The target was the bacterial bifunctional protein PyrR.

Target sequence: MRVLLKAEDYEKVLPRLAAEVIEKENMDKLSIVGIRRRGDYLAVRLKKLIEEKINIDIPIGAIDINLYRDDLSTLSEFPEIKETDIPFDITGKTILLVDDVLYTGRTIRAALNALFEYGRPQRVVLLVLVDRFGRELPISANYVGLALNVPADQYISVRIKELEGEDIVLLKDKA

Starting binder sequence: MSKDEKRKAELESQLRALLAELQRLSKKIKSLDAQIDESGGKNIDKLFKKLDAAYKEDRAVKKEYRKVYKEWKEVKAKLQ

The predicted pose of the binder on its target:
Amino acid sequence: MRVLLKAEDYEKVLPRLAAEVIEKENMDKLSIVGIRRRGDYLAVRLKKLIEEKINIDIPIGAIDINLYRDDLSTLSEFPEIKETDIPFDITGKTILLVDDVLYTGRTIRAALNALFEYGRPQRVVLLVLVDRFGRELPISANYVGLALNVPADQYISVRIKELEGEDIVLLKDKA
Amino acid sequence: MSKDEKRKAELESQLRALLAELQRLSKKIKSLDAQIDESGGKNIDKLFKKLDAAYKEDRAVKKEYRKVYKEWKEVKAKLQ
């Protein structure tokens, strides 16, 4: 187990990412969509950081992609399942899509499929906290917090204050 | 058993059935993703249509789950 980012690193990386978005994107056309369960909280933080720097109200939404919930039947109590929430028109807009880790690209493909049911954005740009490489699809991120090549026998664990009570990124062995 | 206790049990039975359906859909979506990767481009239109349908069904089941979940929480709160 190795610590890749601590809480103080989040406090440097997230504002850097927000500044990059401000520099490179048209703020008049920008909306943010986070991929549940961690990308939506990161998206909220990015929205706040951007709005602290510029006087604009950026629409924000979330997409639920449930590709790996094969252990639901083992829960001791019924979980709350949060819905996809895109309460704005995405057609003709630039969508900043936010996720915690970019790996194979499969989650991003699923998110794009779901997003396109809500409209036809002009442009979709991808922001991830960690790009661990290992793509199985031709998908890349436009904004990356930490880029790191991770061997197949290891994985990235992202933790955030909103869910786990701490901001930390760990590199762990699978076995 | 009170009316509220009976209703709670009914809602819990519904929630279990809906979670089982969500698990089935998760496995189906995973299987379709694997087939798309293995296809090499053949029949990809049919596979994407099946995947799209599976996602729509997943959303419908989740919508029903949230409806039942809301009522379950209300009844549970009444029983304290």

All structures and outcomes here were computed predictions, not laboratory measurements.

The first design, E12W, showed essentially no change in predicted affinity. On the binder's first helix, E12 had rested against target F78, and tryptophan did the same, so a larger aromatic surface apparently added little there. The starting sequence remained the working design.

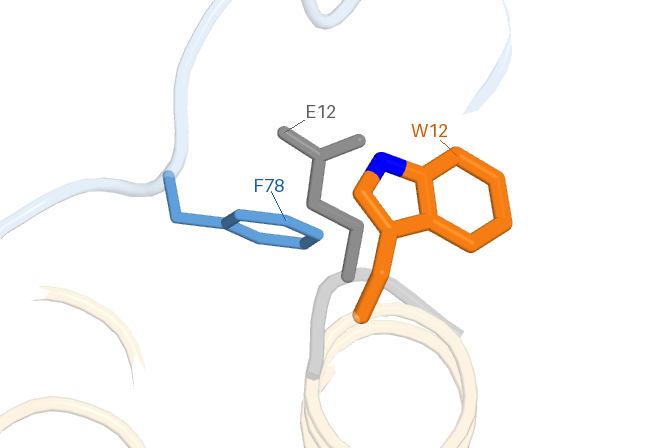
E12W beside target F78, with the old side chain in gray, the new one in orange and the target in blue. Dashes in these pictures mark polar contacts in a single prediction; the text counts only contacts that most of the models share.

S26F/R66N/K76R was predicted to perform far better than the working design. On the first helix, S26 had only grazed target loop residues N66, L67 and Y68, whereas phenylalanine lay against L67, Y68 and R69. On the second helix, binder position 66 traded packing on target I81 and E83, and a salt bridge to E83, for a hydrogen bond to the I81 backbone. R76 preserved the salt bridge to target E77. Either fuller loop coverage or the backbone bond could have helped, but no single mutation could be credited. All three were carried forward.

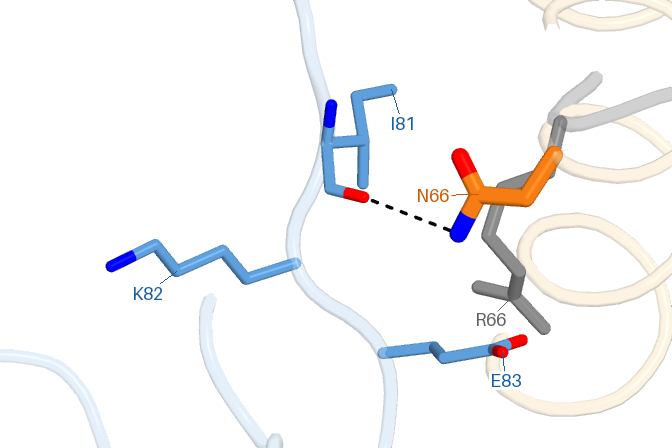
R66N with target I81, K82 and E83.

F26A did essentially nothing to modelled binding. Alanine gave up most of the ring's contact with target L67, Y68 and R69, and binder Q23 lost a hydrogen bond to the backbone of target D70. The aromatic ring therefore seemed unnecessary for the preceding gain. The working design kept F26.

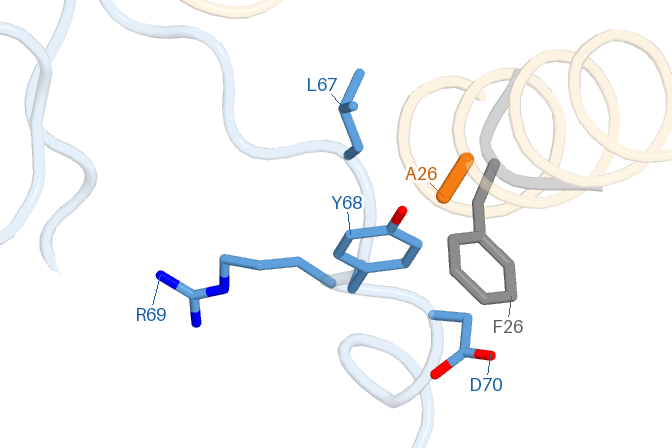
F26A along target residues L67 to D70.

Scored against the target, L15M left predicted affinity about where it was. Leucine and methionine both met target F78 from the first helix, suggesting that either a branched or a flexible hydrophobic side chain could serve. The mutation was not kept.

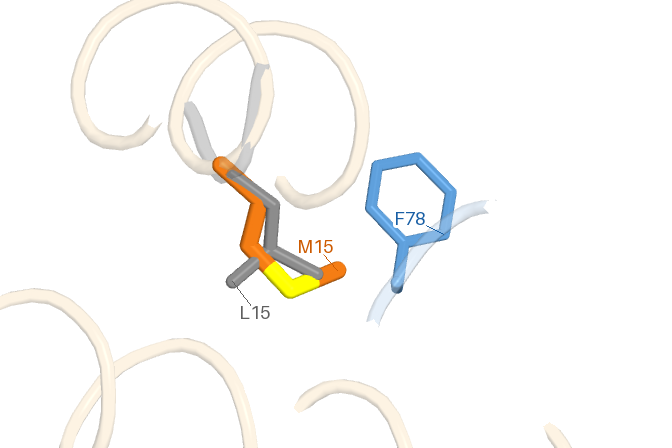
L15M next to target F78.

F26Q/D52Q/K56Q performed far worse than the working design in the prediction. Q26 held on to target L67 but not Y68 or R69, while Q56 lay against target E117 as lysine had. On the second helix, D52 had formed a salt bridge with target R109 and pressed against N113; neutral Q52 did neither. Binder D33 also switched its salt bridge from target R106 to R109. Since removing the ring at 26 had been tolerated, the lost charge at 52 was a plausible cause, though it was not isolated. The design was set aside.

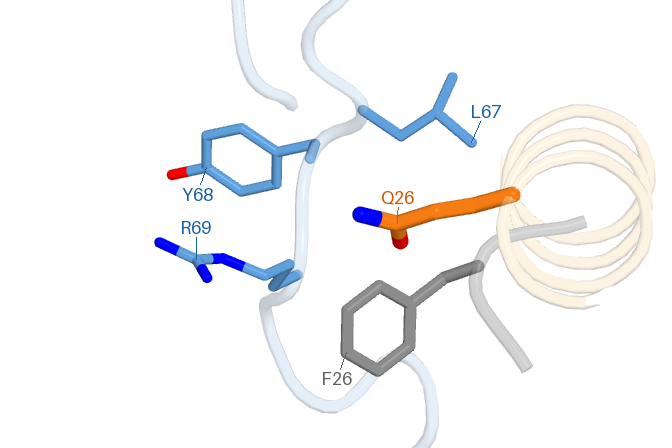
F26Q with target L67, Y68 and R69.

The effect of I36W/L51Y/Y69F was to improve predicted binding. On the first helix, I36 had touched target R106, and the larger tryptophan reached L137 as well. On the second, Y51 only brushed target R106 and R109, while F69 retained tyrosine's contacts with target F78, P79 and E80. A broad indole ring can cover both an arginine and a leucine, making W36 an attractive explanation, although this design alone could not establish it. The triple mutant became the working design.

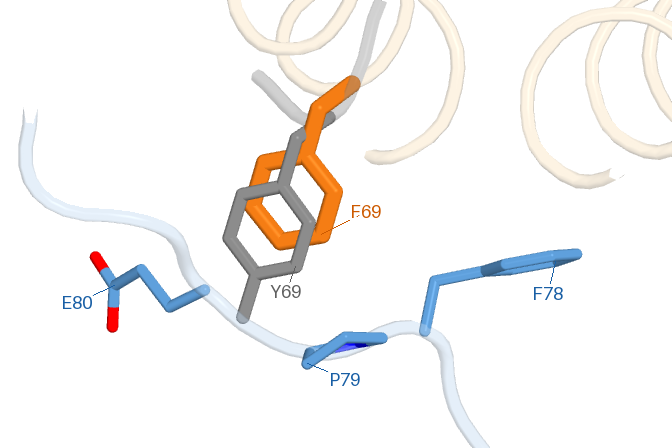
Y69F against target F78, P79 and E80.

W36Y/D52N/F69R brought a loss in computed affinity. Y36 kept target R106 but no longer reached L137. N52 hydrogen-bonded to target N113 but lacked the charge to pair with R109. The binder's new R69 stayed against target F78, P79 and E80 and added hydrogen bonds to the backbone of the first two. The extra polar contacts apparently could not offset what was lost, and none of these mutations was retained.

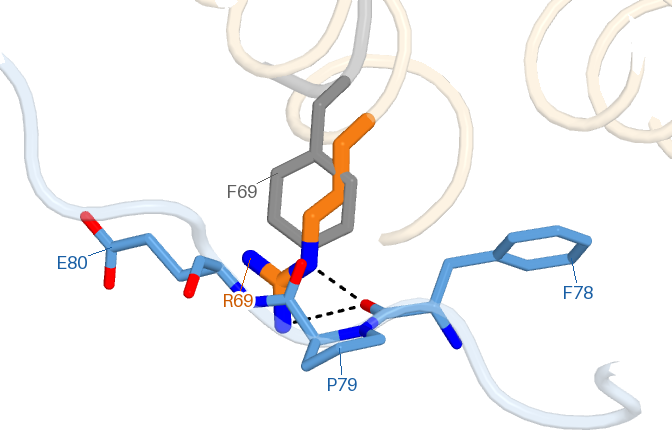
F69R alongside target F78, P79 and E80.

The reversion F69Y was predicted to perform on par with the working design. Both rings sat against target F78, P79 and E80, so the hydroxyl seemed immaterial, and Y69F was unlikely to have driven the earlier improvement. F69 stayed.

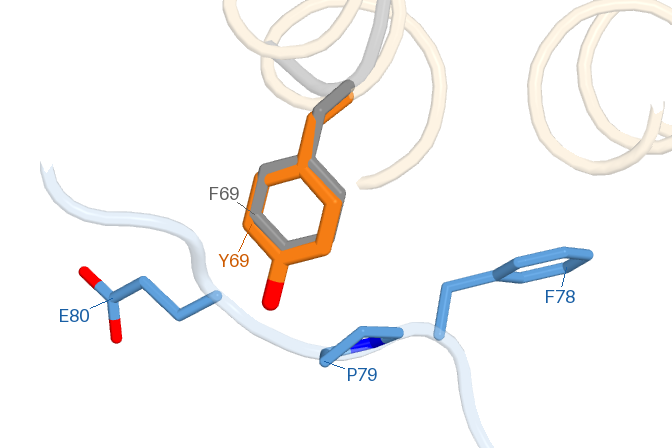
F69Y with target F78, P79 and E80.

D33Y sharply reduced modelled binding. In this comparison, the first-helix aspartate made only slight contact with target R106. Tyrosine pressed against target L67 and R106 and hydrogen-bonded to both the side chain and backbone of T107. However, the binder shifted, separating its L22, I29 and W36 from target Y68, L67 and L137, respectively. The bulky ring probably made room for itself at the expense of packing along the helix. D33 was retained.

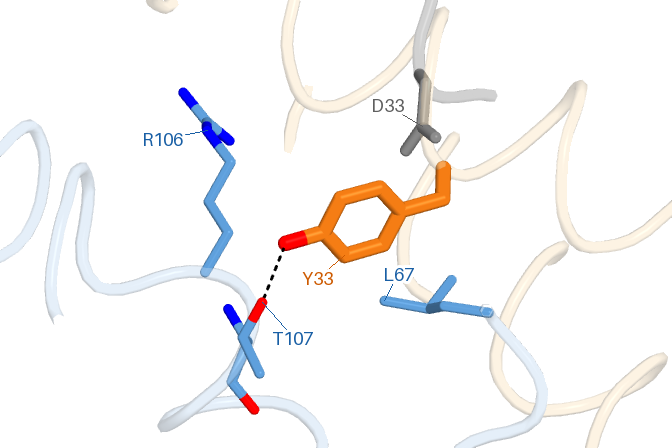
D33Y among target L67, R106 and T107.

Reverting with W36I cost predicted affinity. Isoleucine lost target L137 and scarcely reached R106. This single mutation supported the inference that tryptophan's reach across both residues had contributed to the gain from I36W/L51Y/Y69F. The working design kept W36.

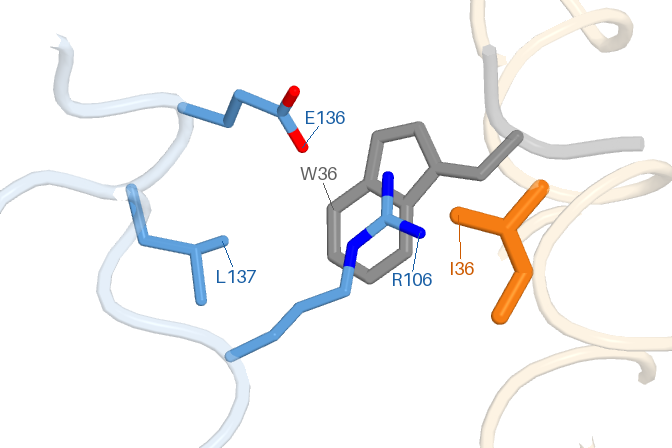
W36I near target R106, E136 and L137.

Against the target, Q23S was computed to do about as well as the working design. From the first helix, glutamine had contacted target Y68 and D70 and hydrogen-bonded to the latter. Serine kept only the packing against D70, suggesting that the other interactions were dispensable here. Q23 remained.

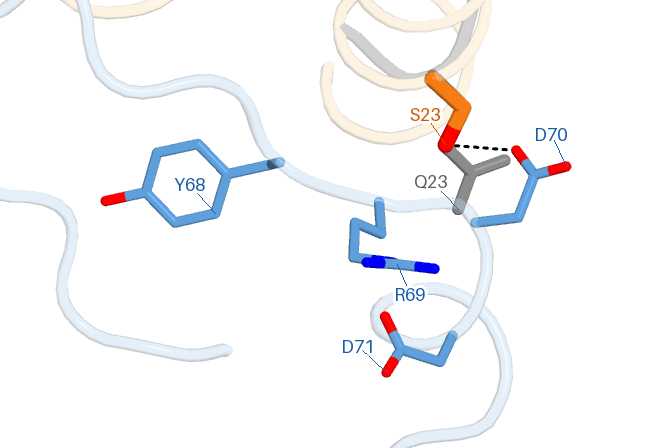
Q23S beside target residues Y68 to D71.

The reversion Y51L had practically no effect on predicted binding. Tyrosine had been at the edge of contact with target R106 and R109, and leucine merely skimmed R109. With the reversions at 51 and 69 both neutral, W36 stood out as the likely source of their shared gain. Y51 was left in place.

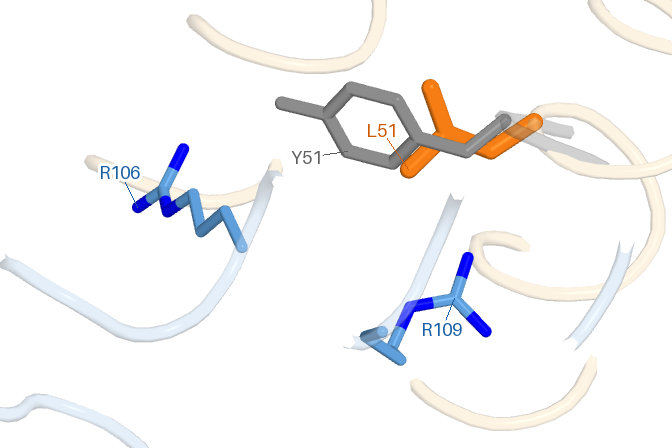
Y51L near target R106 and R109.

F26A, now made in the background containing W36, Y51 and F69, gave a gain in predicted affinity. Phenylalanine had contacted target L67 and R69; alanine kept L67, and binder Q23 gained contact with target L72. A smaller side chain may have let the helix settle against this loop, but the contacts did not clearly explain why the same mutation had been neutral before. Its effect appeared to depend on the surrounding sequence. A26 entered the working design.

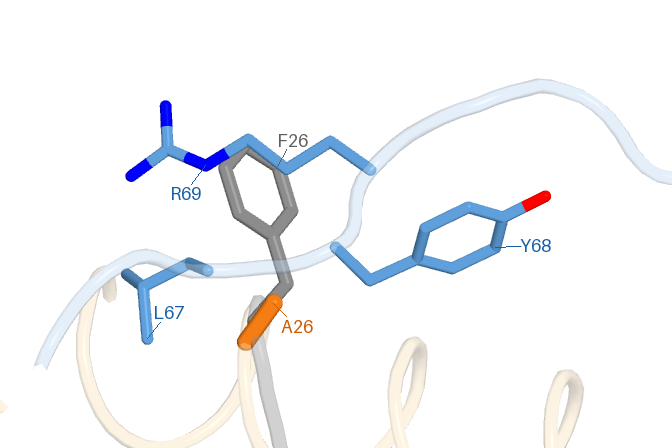
F26A with target L67, Y68 and R69.

A20R/Y55F/K73V was modelled as roughly equal to the working design. R20, on the first helix, made fuller contact with target L72 than alanine had. On the second helix, F55 preserved tyrosine's packing on target I65 and A110, and V73 lost lysine's marginal contact with target E80. These positions seemed tolerant, although opposing effects could have cancelled. The mutations were not adopted.

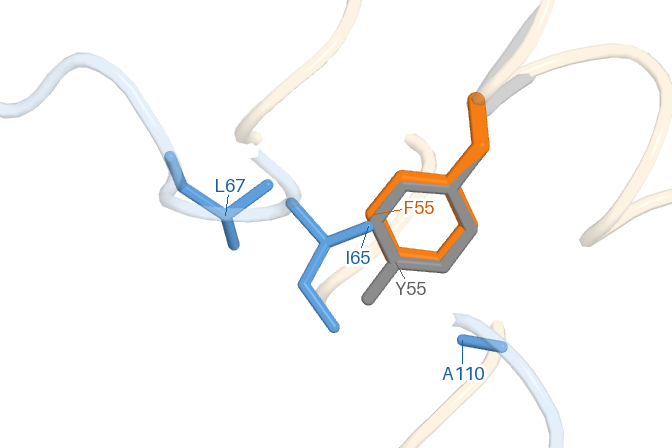
Y55F with target I65, L67 and A110.

W36I/D37E/D52I greatly reduced predicted binding. I36 lost tryptophan's contacts with target R106 and L137, and I52 gave up aspartate's salt bridge to target R109 and hydrogen bond to N113. E37 paired with both target arginines, where D37 had paired only with R106. The binder also moved, taking L19 off target Y68 and L72, and L22 off Y68. W36I had already been harmful alone, and removing the acid at 52 probably added to the damage, though a contribution from D37E could not be excluded. The working design was unchanged.

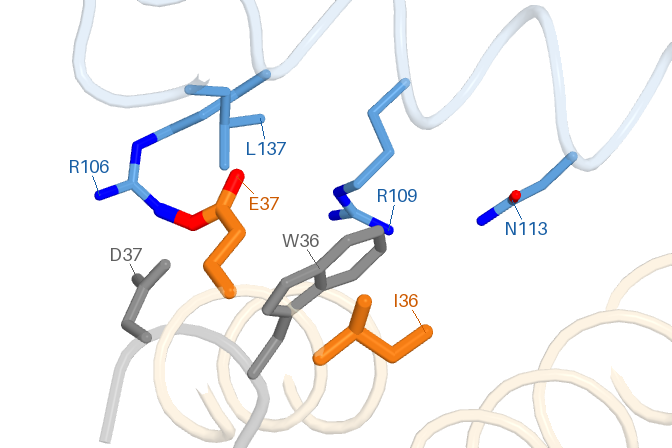
D37E and W36I with target R106, R109, N113 and L137, the old binder overlaid on the new pose.

The best design overall carried S26A/I36W/L51Y/R66N/Y69F/K76R relative to the start. It was predicted to bind far better than the starting binder, with a confidently modelled interface.

Final binder sequence: MSKDEKRKAELESQLRALLAELQRLAKKIKSLDAQWDESGGKNIDKLFKKYDAAYKEDRAVKKEYNKVFKEWKEVRAKLQ

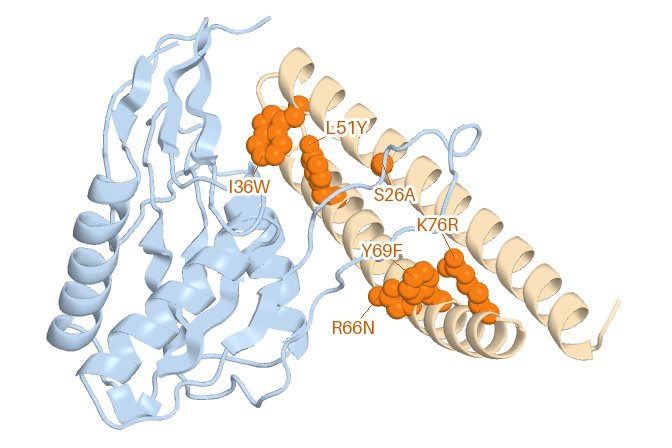
The final complex, with the target in pale blue, the binder in pale orange and side chains that differ from the start as orange spheres.

Overall, the predictions favored a binder that covered the target's loops with nonpolar surface and met its helical arginines with acids. Binder L15, L19, F69 and W72 gathered around target F78, while L19, L22, A26 and I29 covered target L67 and Y68. An aromatic ring at binder position 55 lay on target I65 and A110. Binder D33 and D37 paired with target R106, and D52 with R109, while binder R59, K62 and R76 paired with target E117, D64 and E77. Many of these contacts were never tested individually, including those of binder N66 and R76, which arrived with the large early gain.

The clearest predicted preferences were for tryptophan at 36, spanning target R106 and L137, and for alanine over phenylalanine at 26 in the later background. Position 69 accepted phenylalanine or tyrosine, and 12, 15, 23 and 51 tolerated the alternatives tried. The predictions argued against shrinking residue 36, placing a bulky ring at 33, or removing the acid at 52, although that last change was only ever made alongside others. New local contacts were not favored when they came with a shift that pulled the first helix off its existing partners.